Designing a minibinder against a secreted Stenotrophomonas protein

The target is a secreted protein from Stenotrophomonas, or possibly one domain of it: MTGRRLLVLLMLLWPGVLLAEQTAQMSAAYQPDTGRKDIDAGLVDINYYVERHPDAFVDALHHQSGVARPQLQQWLQQPGRQAADLYLACQLAVIVEQPCQQLLQARDAAGDEGWQAALQAQQIRLDNRQWRALRQAIVRSYQVWARPLPQRLRGG

The starting binder is: VEEYIRRIRELKRGIREILRRSPELRRFWKKSYDWMLENLRELVEAYRGGADPAEVRAQAEALYNYAALLYADVVEDYKEELEKAAA

Here is the predicted structure of the unmutated complex.
């Protein structure tokens, strides 16, 4: 009886412990559902990268997408924001020539239905060339970050 | 590092040959190809300039992975272009 109440009180009294547990659980359950397993694997790994290197993430995304650093920071800090969703919204925005805010809002509106539903709601269908361009944009990000490329994103 | 640079140059030649044959792919992949060229130049300069060997090797491996993926993507895109033309 005391251990159960003590555990709850410790979690409530230590916001960092509760936040870290929720963040880890959300990261473990994160399913971007782009319809491309290689892209999804990259996005899962990007969440881990941003947890450790948020400033480098924002810097790189600013340069690659043209979105202002303060705007990226504001979106990144929103409760419930998956860093990989922000990343993908702004990279897709470049490829399909739409505002990153529009794609991010569409992703938020799709909720648990994921990126395929978000893109369908915007009447966006990427062709094979555009999917390859997105993969290349992701690979360029890993180069900028000096981070090993996940196996599913490697050729051969 | 020299082996990576040699392999990257081989990939560059293969990509360039495809882009020479397809103006559409040249336009589409121009930024990716130019990015590879710029990074190859920087890698060679760092290597010849005596930068930290561990950092130069990591840079070389990363650029090789990028170039290999770009080559694979350009090849597949070209095959699809040829298939559409044959249909």
């Amino acid at each position: 009886m005391t251990g159960r109440r003590l555990l709850v009180l410790l979690m409530l009294l230590w916001p960092g412990v509760l936040l870290a547990e929720q963040t880890a659980q959300m990261s473990a359950a994160y399913q971007p559902d782009t319809g491309r397993k290689d892209i999804d694997a990259g996005l899962v790994d990007i969440n881990y990268y941003v947890e450790r290197h948020p400033d480098a993430f924002v810097d790189a995304l600013h340069h690659q997408s043209g979105v202002a650093r303060p705007q990226l920071q504001q979106w990144l800090q929103q409760p419930g924001r998956q860093a990989a969703d922000l990343y993908l919204a702004c990279q897709l925005a470049v490829i399909v020539e739409q505002p990153c805010q529009q794609l991010l809002q569409a992703r938020d509106a799709a909720g648990d239905e994921g990126w395929q539903a978000a893109l369908q709601a915007q009447q966006i269908r990427l062709d094979n060339r555009q999917w390859r361009a997105l993969r290349q944009a992701i690979v360029r990000s890993y180069q900028v970050w000096a981070r090993p490329l996940p196996q599913r994103l490697r050729g051969g | 590092v020299e082996e990576y640079i040699r392999r990257i140059r081989e990939l560059k030649r293969g990509i360039r040959e495809i882009l020479r044959r397809s103006p559409e792919l040249r336009r589409f992949w121009k930024k990716s190809y130019d990015w590879m060229l710029e990074n190859l130049r920087e890698l060679v300069e760092a290597y010849r300039g005596g930068a930290d060997p561990a950092e130069v090797r990591a840079q070389a491996e990363a650029l090789y992975n990028y170039a290999a993926l770009l080559y694979a993507d350009v090849v597949e895109d070209y095959k699809e272009e040829l298939e559409k033309a044959a249909a």

Every structure and outcome here is a computational prediction, and none is measured.

1. Is this binder improved by F28D/W29Y/L69S/E76A? Its Phe28 and Trp29 cover the target's Arg129, Arg132, Ala133 and Gln136, while its Leu69 meets target Arg154 and Gly155, and its Glu76 meets target Arg132. It appears not; predicted binding worsens, and the starting design remains the parent, the best so far. No reliable pose emerges. Lost hydrophobic surface may be responsible, but no single change can be blamed.

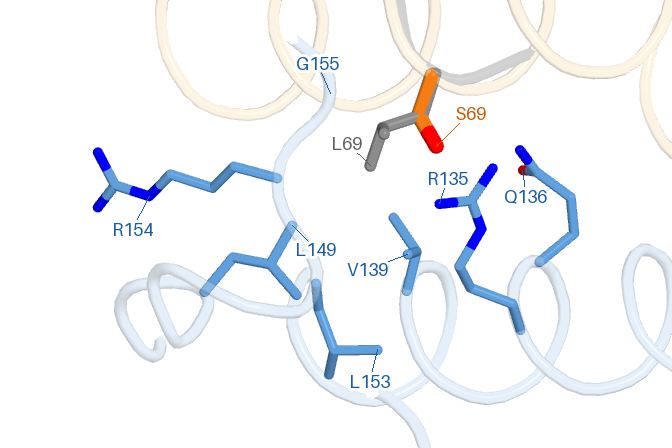
L69S on the parent's pose near target Val139, Arg154 and Gly155, with the old side chain gray, the new one orange and target residues blue. The close-ups each come from a single predicted structure, whose polar contacts are dashed; the text follows the consensus of the predictions, so the two can differ.

2. Would L70H/D73K/E80R be predicted to bind less well than the parent? Binder Leu70 rests on target Gln136, while Asp73 and Glu80 form salt bridges to target Arg135 and Arg132, respectively. Yes, it is predicted to bind less well. Its placement is uncertain, plausibly because positive side chains now face arginines.

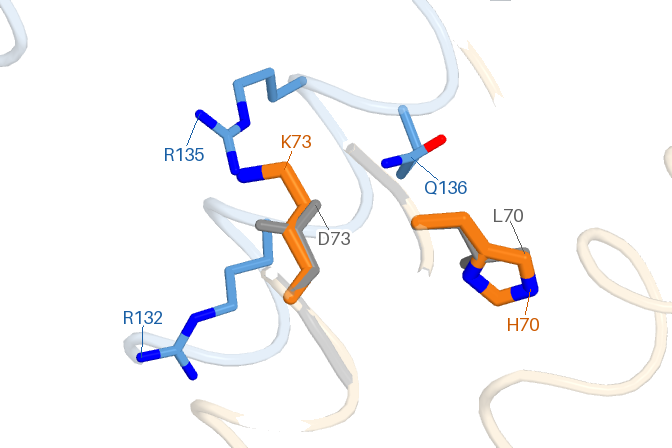
D73K and L70H on the parent's pose, with target Arg132, Arg135 and Gln136.

3. What verdict would you give Y66G? The binder's Tyr66 lies against target Val139 and Arg140. Neutral; predicted binding is flat, and the parent stays. Glycine only grazes the target, but binder Trp35 gains a hydrogen bond to target Gln143 and contact with Val144, which may compensate.

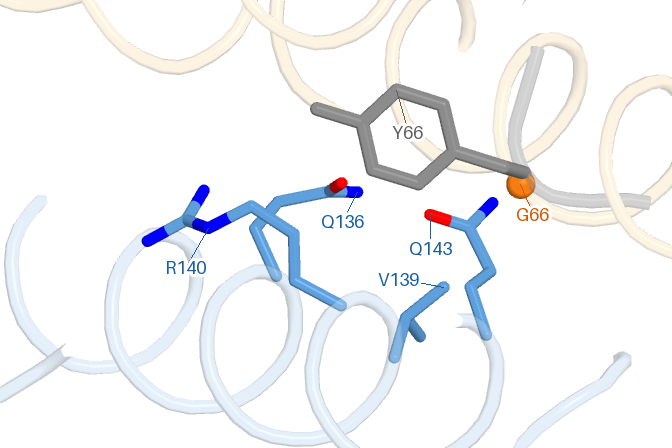
Y66G with target Gln136, Val139, Arg140 and Gln143.

4. Does E24W/L25W/L69D/D73Q improve the binder? Its Glu24 pairs with target Arg129, which Leu25 brushes; its Leu69 meets target Arg154 and Gly155, and its Asp73 pairs with target Arg135. It appears not; modelled binding worsens. No dependable pose is found. Removing acidic partners of the arginines and adding bulky rings could both contribute.

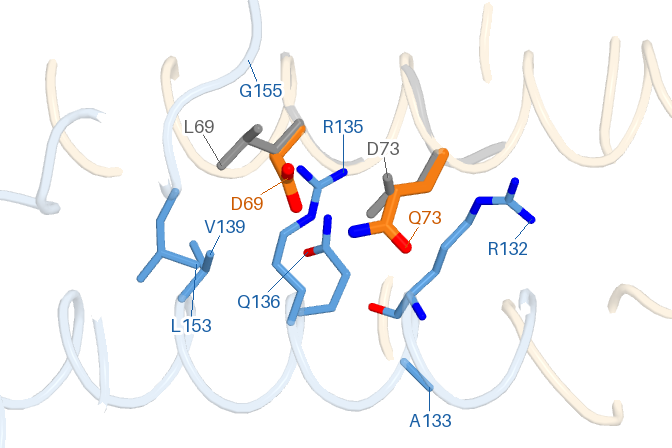
L69D and D73Q on the parent's pose, near target Arg132, Arg135 and Val139.

5. Would W35H be expected to bind less well than the parent? Binder Trp35 presses against target Arg140 and Gln143. No, it is predicted to bind far better, and it becomes the parent. Histidine keeps the contact with Arg140 and hydrogen-bonds to Gln143, which binder Asn39, Ala62 and Tyr66 now also reach. The smaller polar ring probably lets these neighbors close in, outweighing binder Ser32's lost hydrogen bond to target Arg140.

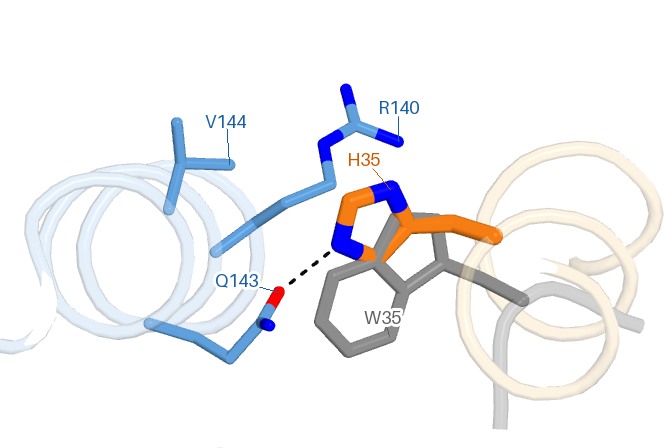
W35H with target Arg140, Gln143 and Val144.

6. How would you judge N39K/A62I/Y66V? Binder Asn39 hydrogen-bonds to target Gln143, Ala62 touches it, and Tyr66 spans target Gln136, Val139, Arg140 and Gln143. Unfavorable; predicted binding drops sharply. Lysine touches Gln143 without the hydrogen bond, isoleucine meets target Ala146 instead, and valine reaches only Val139. The grip around Gln143 seems to loosen, though the changes cannot be separated.

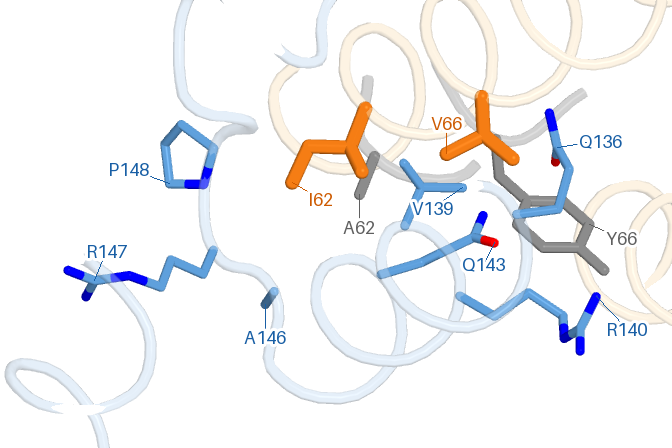
Y66V and A62I near target Val139, Gln143 and Ala146.

7. Is the binder improved by L69V? Its Leu69 now sits against target Val139 and Arg154. It appears so; predicted binding rises, and the change is kept. Valine holds the same partners, while binder Leu70 gains a backbone hydrogen bond with target Gln136 and Glu80 bonds to target Asn128. A shorter side chain may let the helix settle more closely.

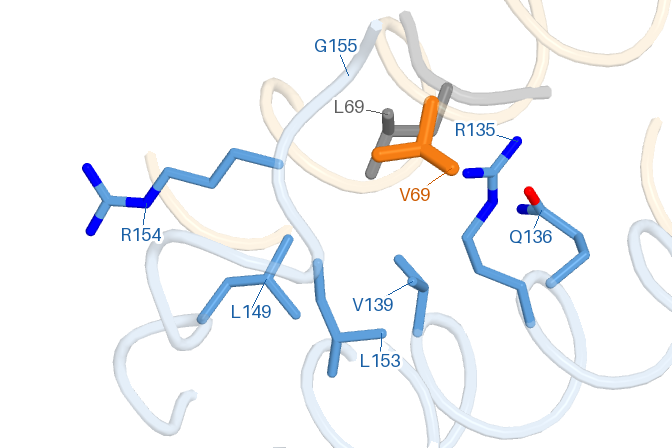
L69V near target Arg135, Val139 and Arg154.

8. Would D73Q be predicted to bind less well than the parent? Binder Asp73 leans on target Arg132 and forms a salt bridge with Arg135. Yes, its predicted binding is far weaker. The binder has no trustworthy pose. Glutamine removes a charge and lengthens the side chain, and this candidate cannot tell us which matters.

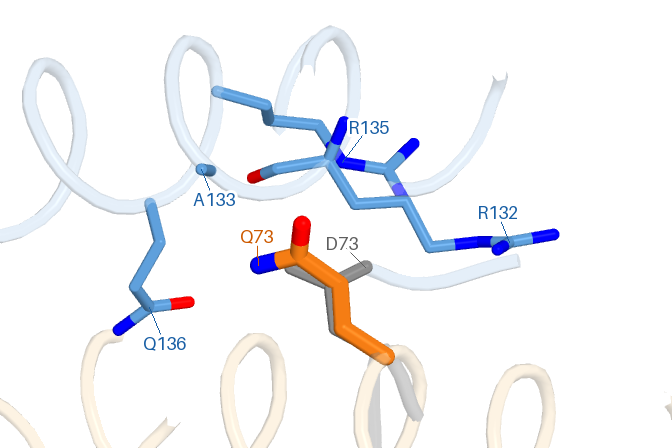
D73Q on the parent's pose, near target Arg132, Arg135 and Gln136.

9. What verdict would you give E24R/F28D/W29Y/H35Y? Binder Glu24 pairs with target Arg129, Phe28 and Trp29 flank target Ala133, and His35 contacts target Arg140 and Gln143. Unfavorable; computed binding falls steeply. No convincing pose remains, perhaps because a reversed charge and altered rings disturb contacts all along the binder's second helix.

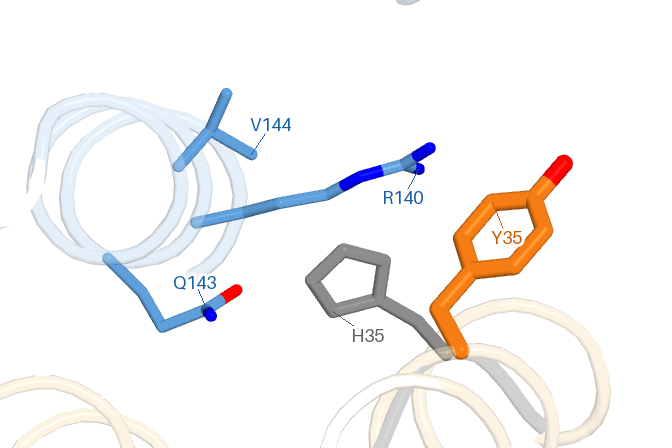
H35Y on the parent's pose, with target Arg140, Gln143 and Val144.

10. Does E80F improve the binder? Its Glu80 hydrogen-bonds to target Asn128 and forms a salt bridge with Arg132. It appears not; predicted binding is much worse. The pose becomes unreliable. Phenylalanine can make neither interaction, suggesting that this end of the interface depends on an acidic anchor.

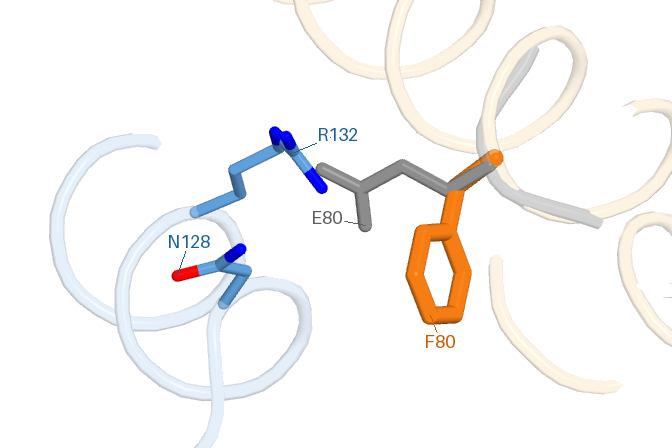
E80F on the parent's pose, with target Asn128 and Arg132.

11. Would S32D/N39Q/A62N/D73N be predicted to bind less well than the parent? Binder Ser32 skims target Gln136, Asn39 and Ala62 meet target Gln143, and Asp73 contacts target Arg132 and Arg135. No, it is expected to bind better, and all these changes carry forward. Binder Asp32 lightly touches the target, Gln39 both bonds to and rests on target Gln143, and Asn62 stays against it. Binder Asn73 trades the salt bridge for hydrogen bonds to target Gln136 and the Arg132 backbone. No change earns sole credit, but position 73 can evidently do without a charge here, so glutamine's length may have been its problem.

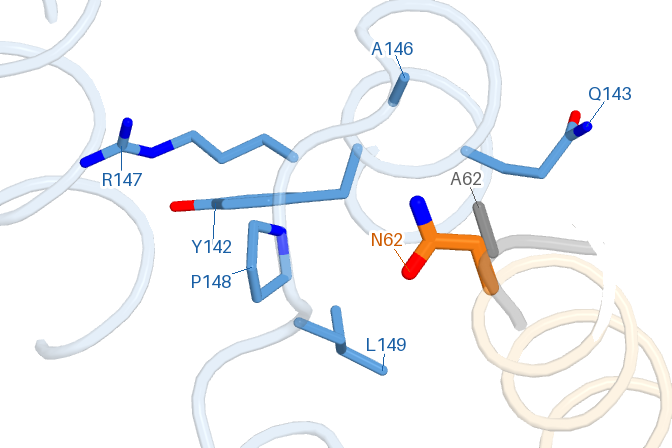
A62N near target Tyr142, Gln143 and Ala146.

12. How would you judge E76Y? Binder Glu76 lies along target Arg132. Unfavorable; predicted binding goes far down. Tyrosine still touches Arg132, while binder Gln39 packs less against target Gln143 and Val69 loses target Arg154. Losing a negative charge beside arginine may hurt, but the contacts do not clearly explain so large a drop.

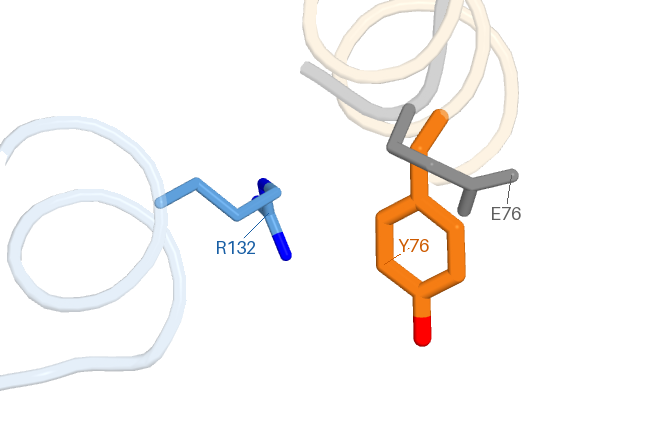
E76Y with target Arg132.

13. Is the binder improved by L25Q/N62E/N73Q? Its Leu25 grazes target Arg129, Asn62 touches target Gln143, and Asn73 hydrogen-bonds to target Arg132 and Gln136. It appears not; modelled binding worsens greatly. There is no credible pose. This fits glutamine being too long at 73, although the other changes may share the blame.

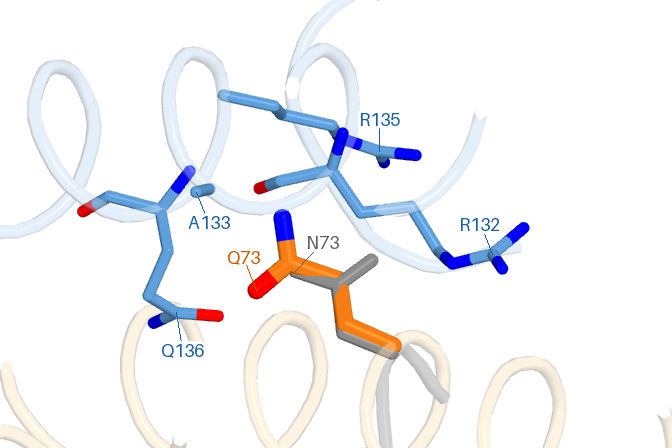
N73Q on the parent's pose, near target Arg132, Arg135 and Gln136.

14. Would L70T be expected to bind less well than the parent? Binder Leu70 rests on target Gln136 and shares a backbone hydrogen bond with it. Yes, it is predicted to bind far less well. Threonine and binder Asp32 both hydrogen-bond to Gln136, but binder Trp29 loses target Arg132 and Ala133, and Tyr66 loses its backbone bond with Gln136. Leucine's hydrophobic bulk probably supports the surrounding packing in a way that new polar contacts cannot replace.

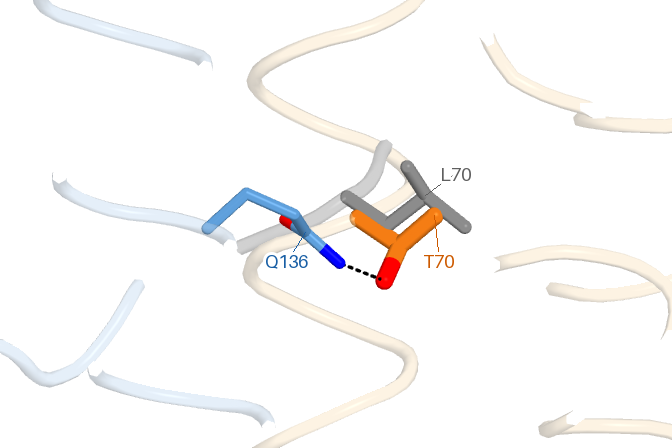
L70T with target Gln136.

15. What verdict would you give N73F? Binder Asn73 hydrogen-bonds to target Gln136 and the Arg132 backbone. Unfavorable; predicted binding goes down. The binder adopts a different pose, with phenylalanine against the target's Asp38, Ile39, Arg135, Ile138 and Val139. The ring seems not to fit the original polar site, and new packing does not make up for the move.

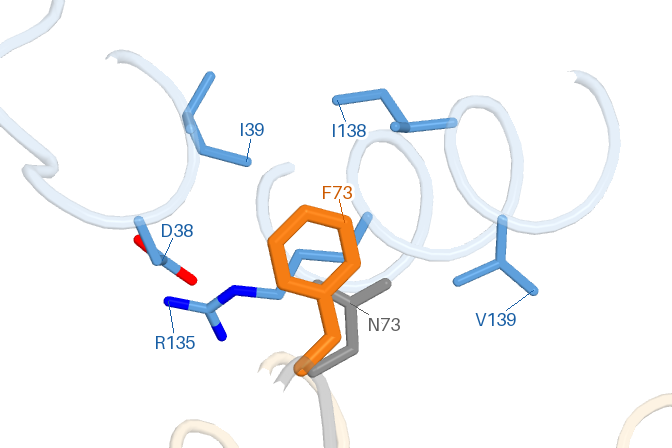
N73F with the old binder laid onto the new pose, near target Asp38, Ile39, Arg135, Ile138 and Val139.

16. Does L25R improve the binder? Its Leu25 makes only glancing contact with target Arg129. It appears not; computed binding is far worse. No pose can be trusted. Repulsion from Arg129 is possible, but candidates with tryptophan or glutamine here also lost, amid other changes, so leucine may help hold the binder's own helices in place.

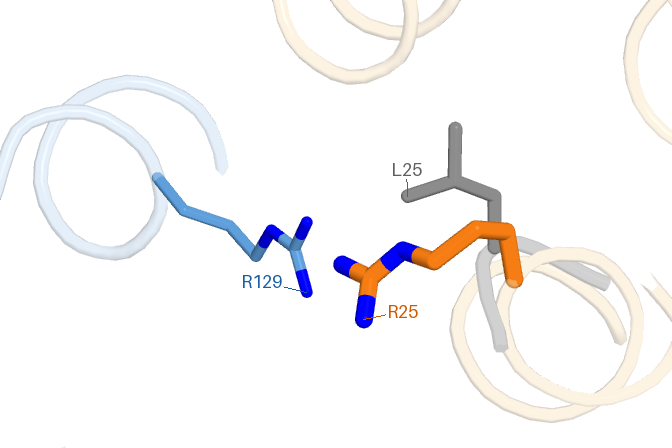
L25R on the parent's pose, with target Arg129.

17. Would A58R/N62A/A72E be expected to bind less well than the parent? Binder Ala58 and Ala72 have no lasting target contact, and Asn62 touches target Gln143. No, it is predicted to bind better, and it becomes the parent. Binder Arg58 just brushes target Ala146, and the restored Ala62 still meets Gln143. Binder Glu72 forms a salt bridge with target Arg135 and a hydrogen bond to the Gly156 backbone. Giving Arg135 an acidic partner again is a plausible benefit, though that change is not tested alone.

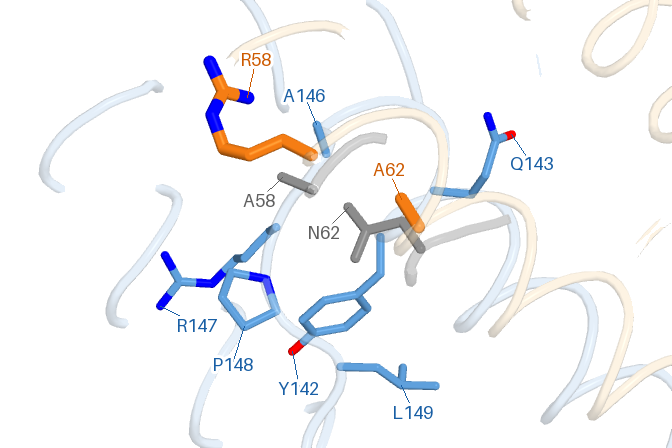
N62A and A58R near target Tyr142, Gln143 and Ala146.

The best design overall is candidate 17, which carries S32D/W35H/N39Q/A58R/L69V/A72E/D73N and is predicted to bind far better than the start, with a confidently modelled interface: VEEYIRRIRELKRGIREILRRSPELRRFWKKDYDHMLEQLRELVEAYRGGADPAEVRRQAEALYNYAAVLYENVVEDYKEELEKAAA

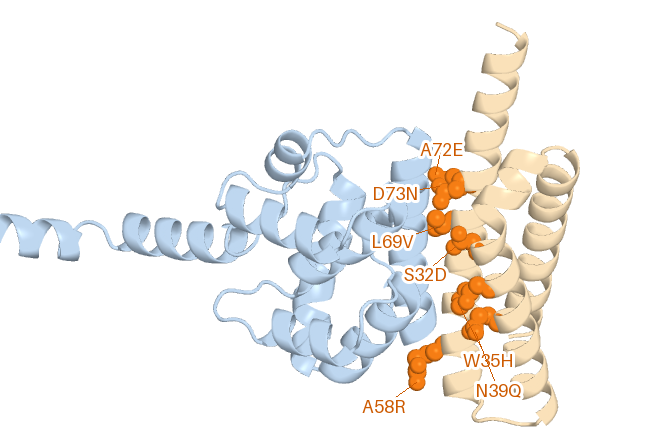
The final complex, with the target pale blue, the binder pale orange and side chains that differ from the start as orange spheres.

What does this target want from a binder? The predictions favor acidic side chains facing its arginine-rich helix: binder Glu24 and Asp77 at target Arg129, Glu76, Asp77 and Glu80 at target Arg132, and Glu72 at target Arg135. Between these sit the binder's hydrophobic Phe28, Trp29 and Leu70, around target Ala133 and Gln136, with Leu25 worth keeping despite its slight contact.

The predictions also favor a compact fit: histidine at binder position 35 beside target Arg140 and Gln143, an amide at 39 to hydrogen-bond with Gln143, valine at 69 against target Val139, and a short polar residue, asparagine or aspartate, at 73. Binder Tyr66 covers much of the final interface, although it was dispensable in the starting design. The things to avoid are positive charges near the target's arginines, aromatic rings in place of binder Glu76 or Glu80, long or bulky side chains at 73, and polar replacements for Leu25 or Leu70.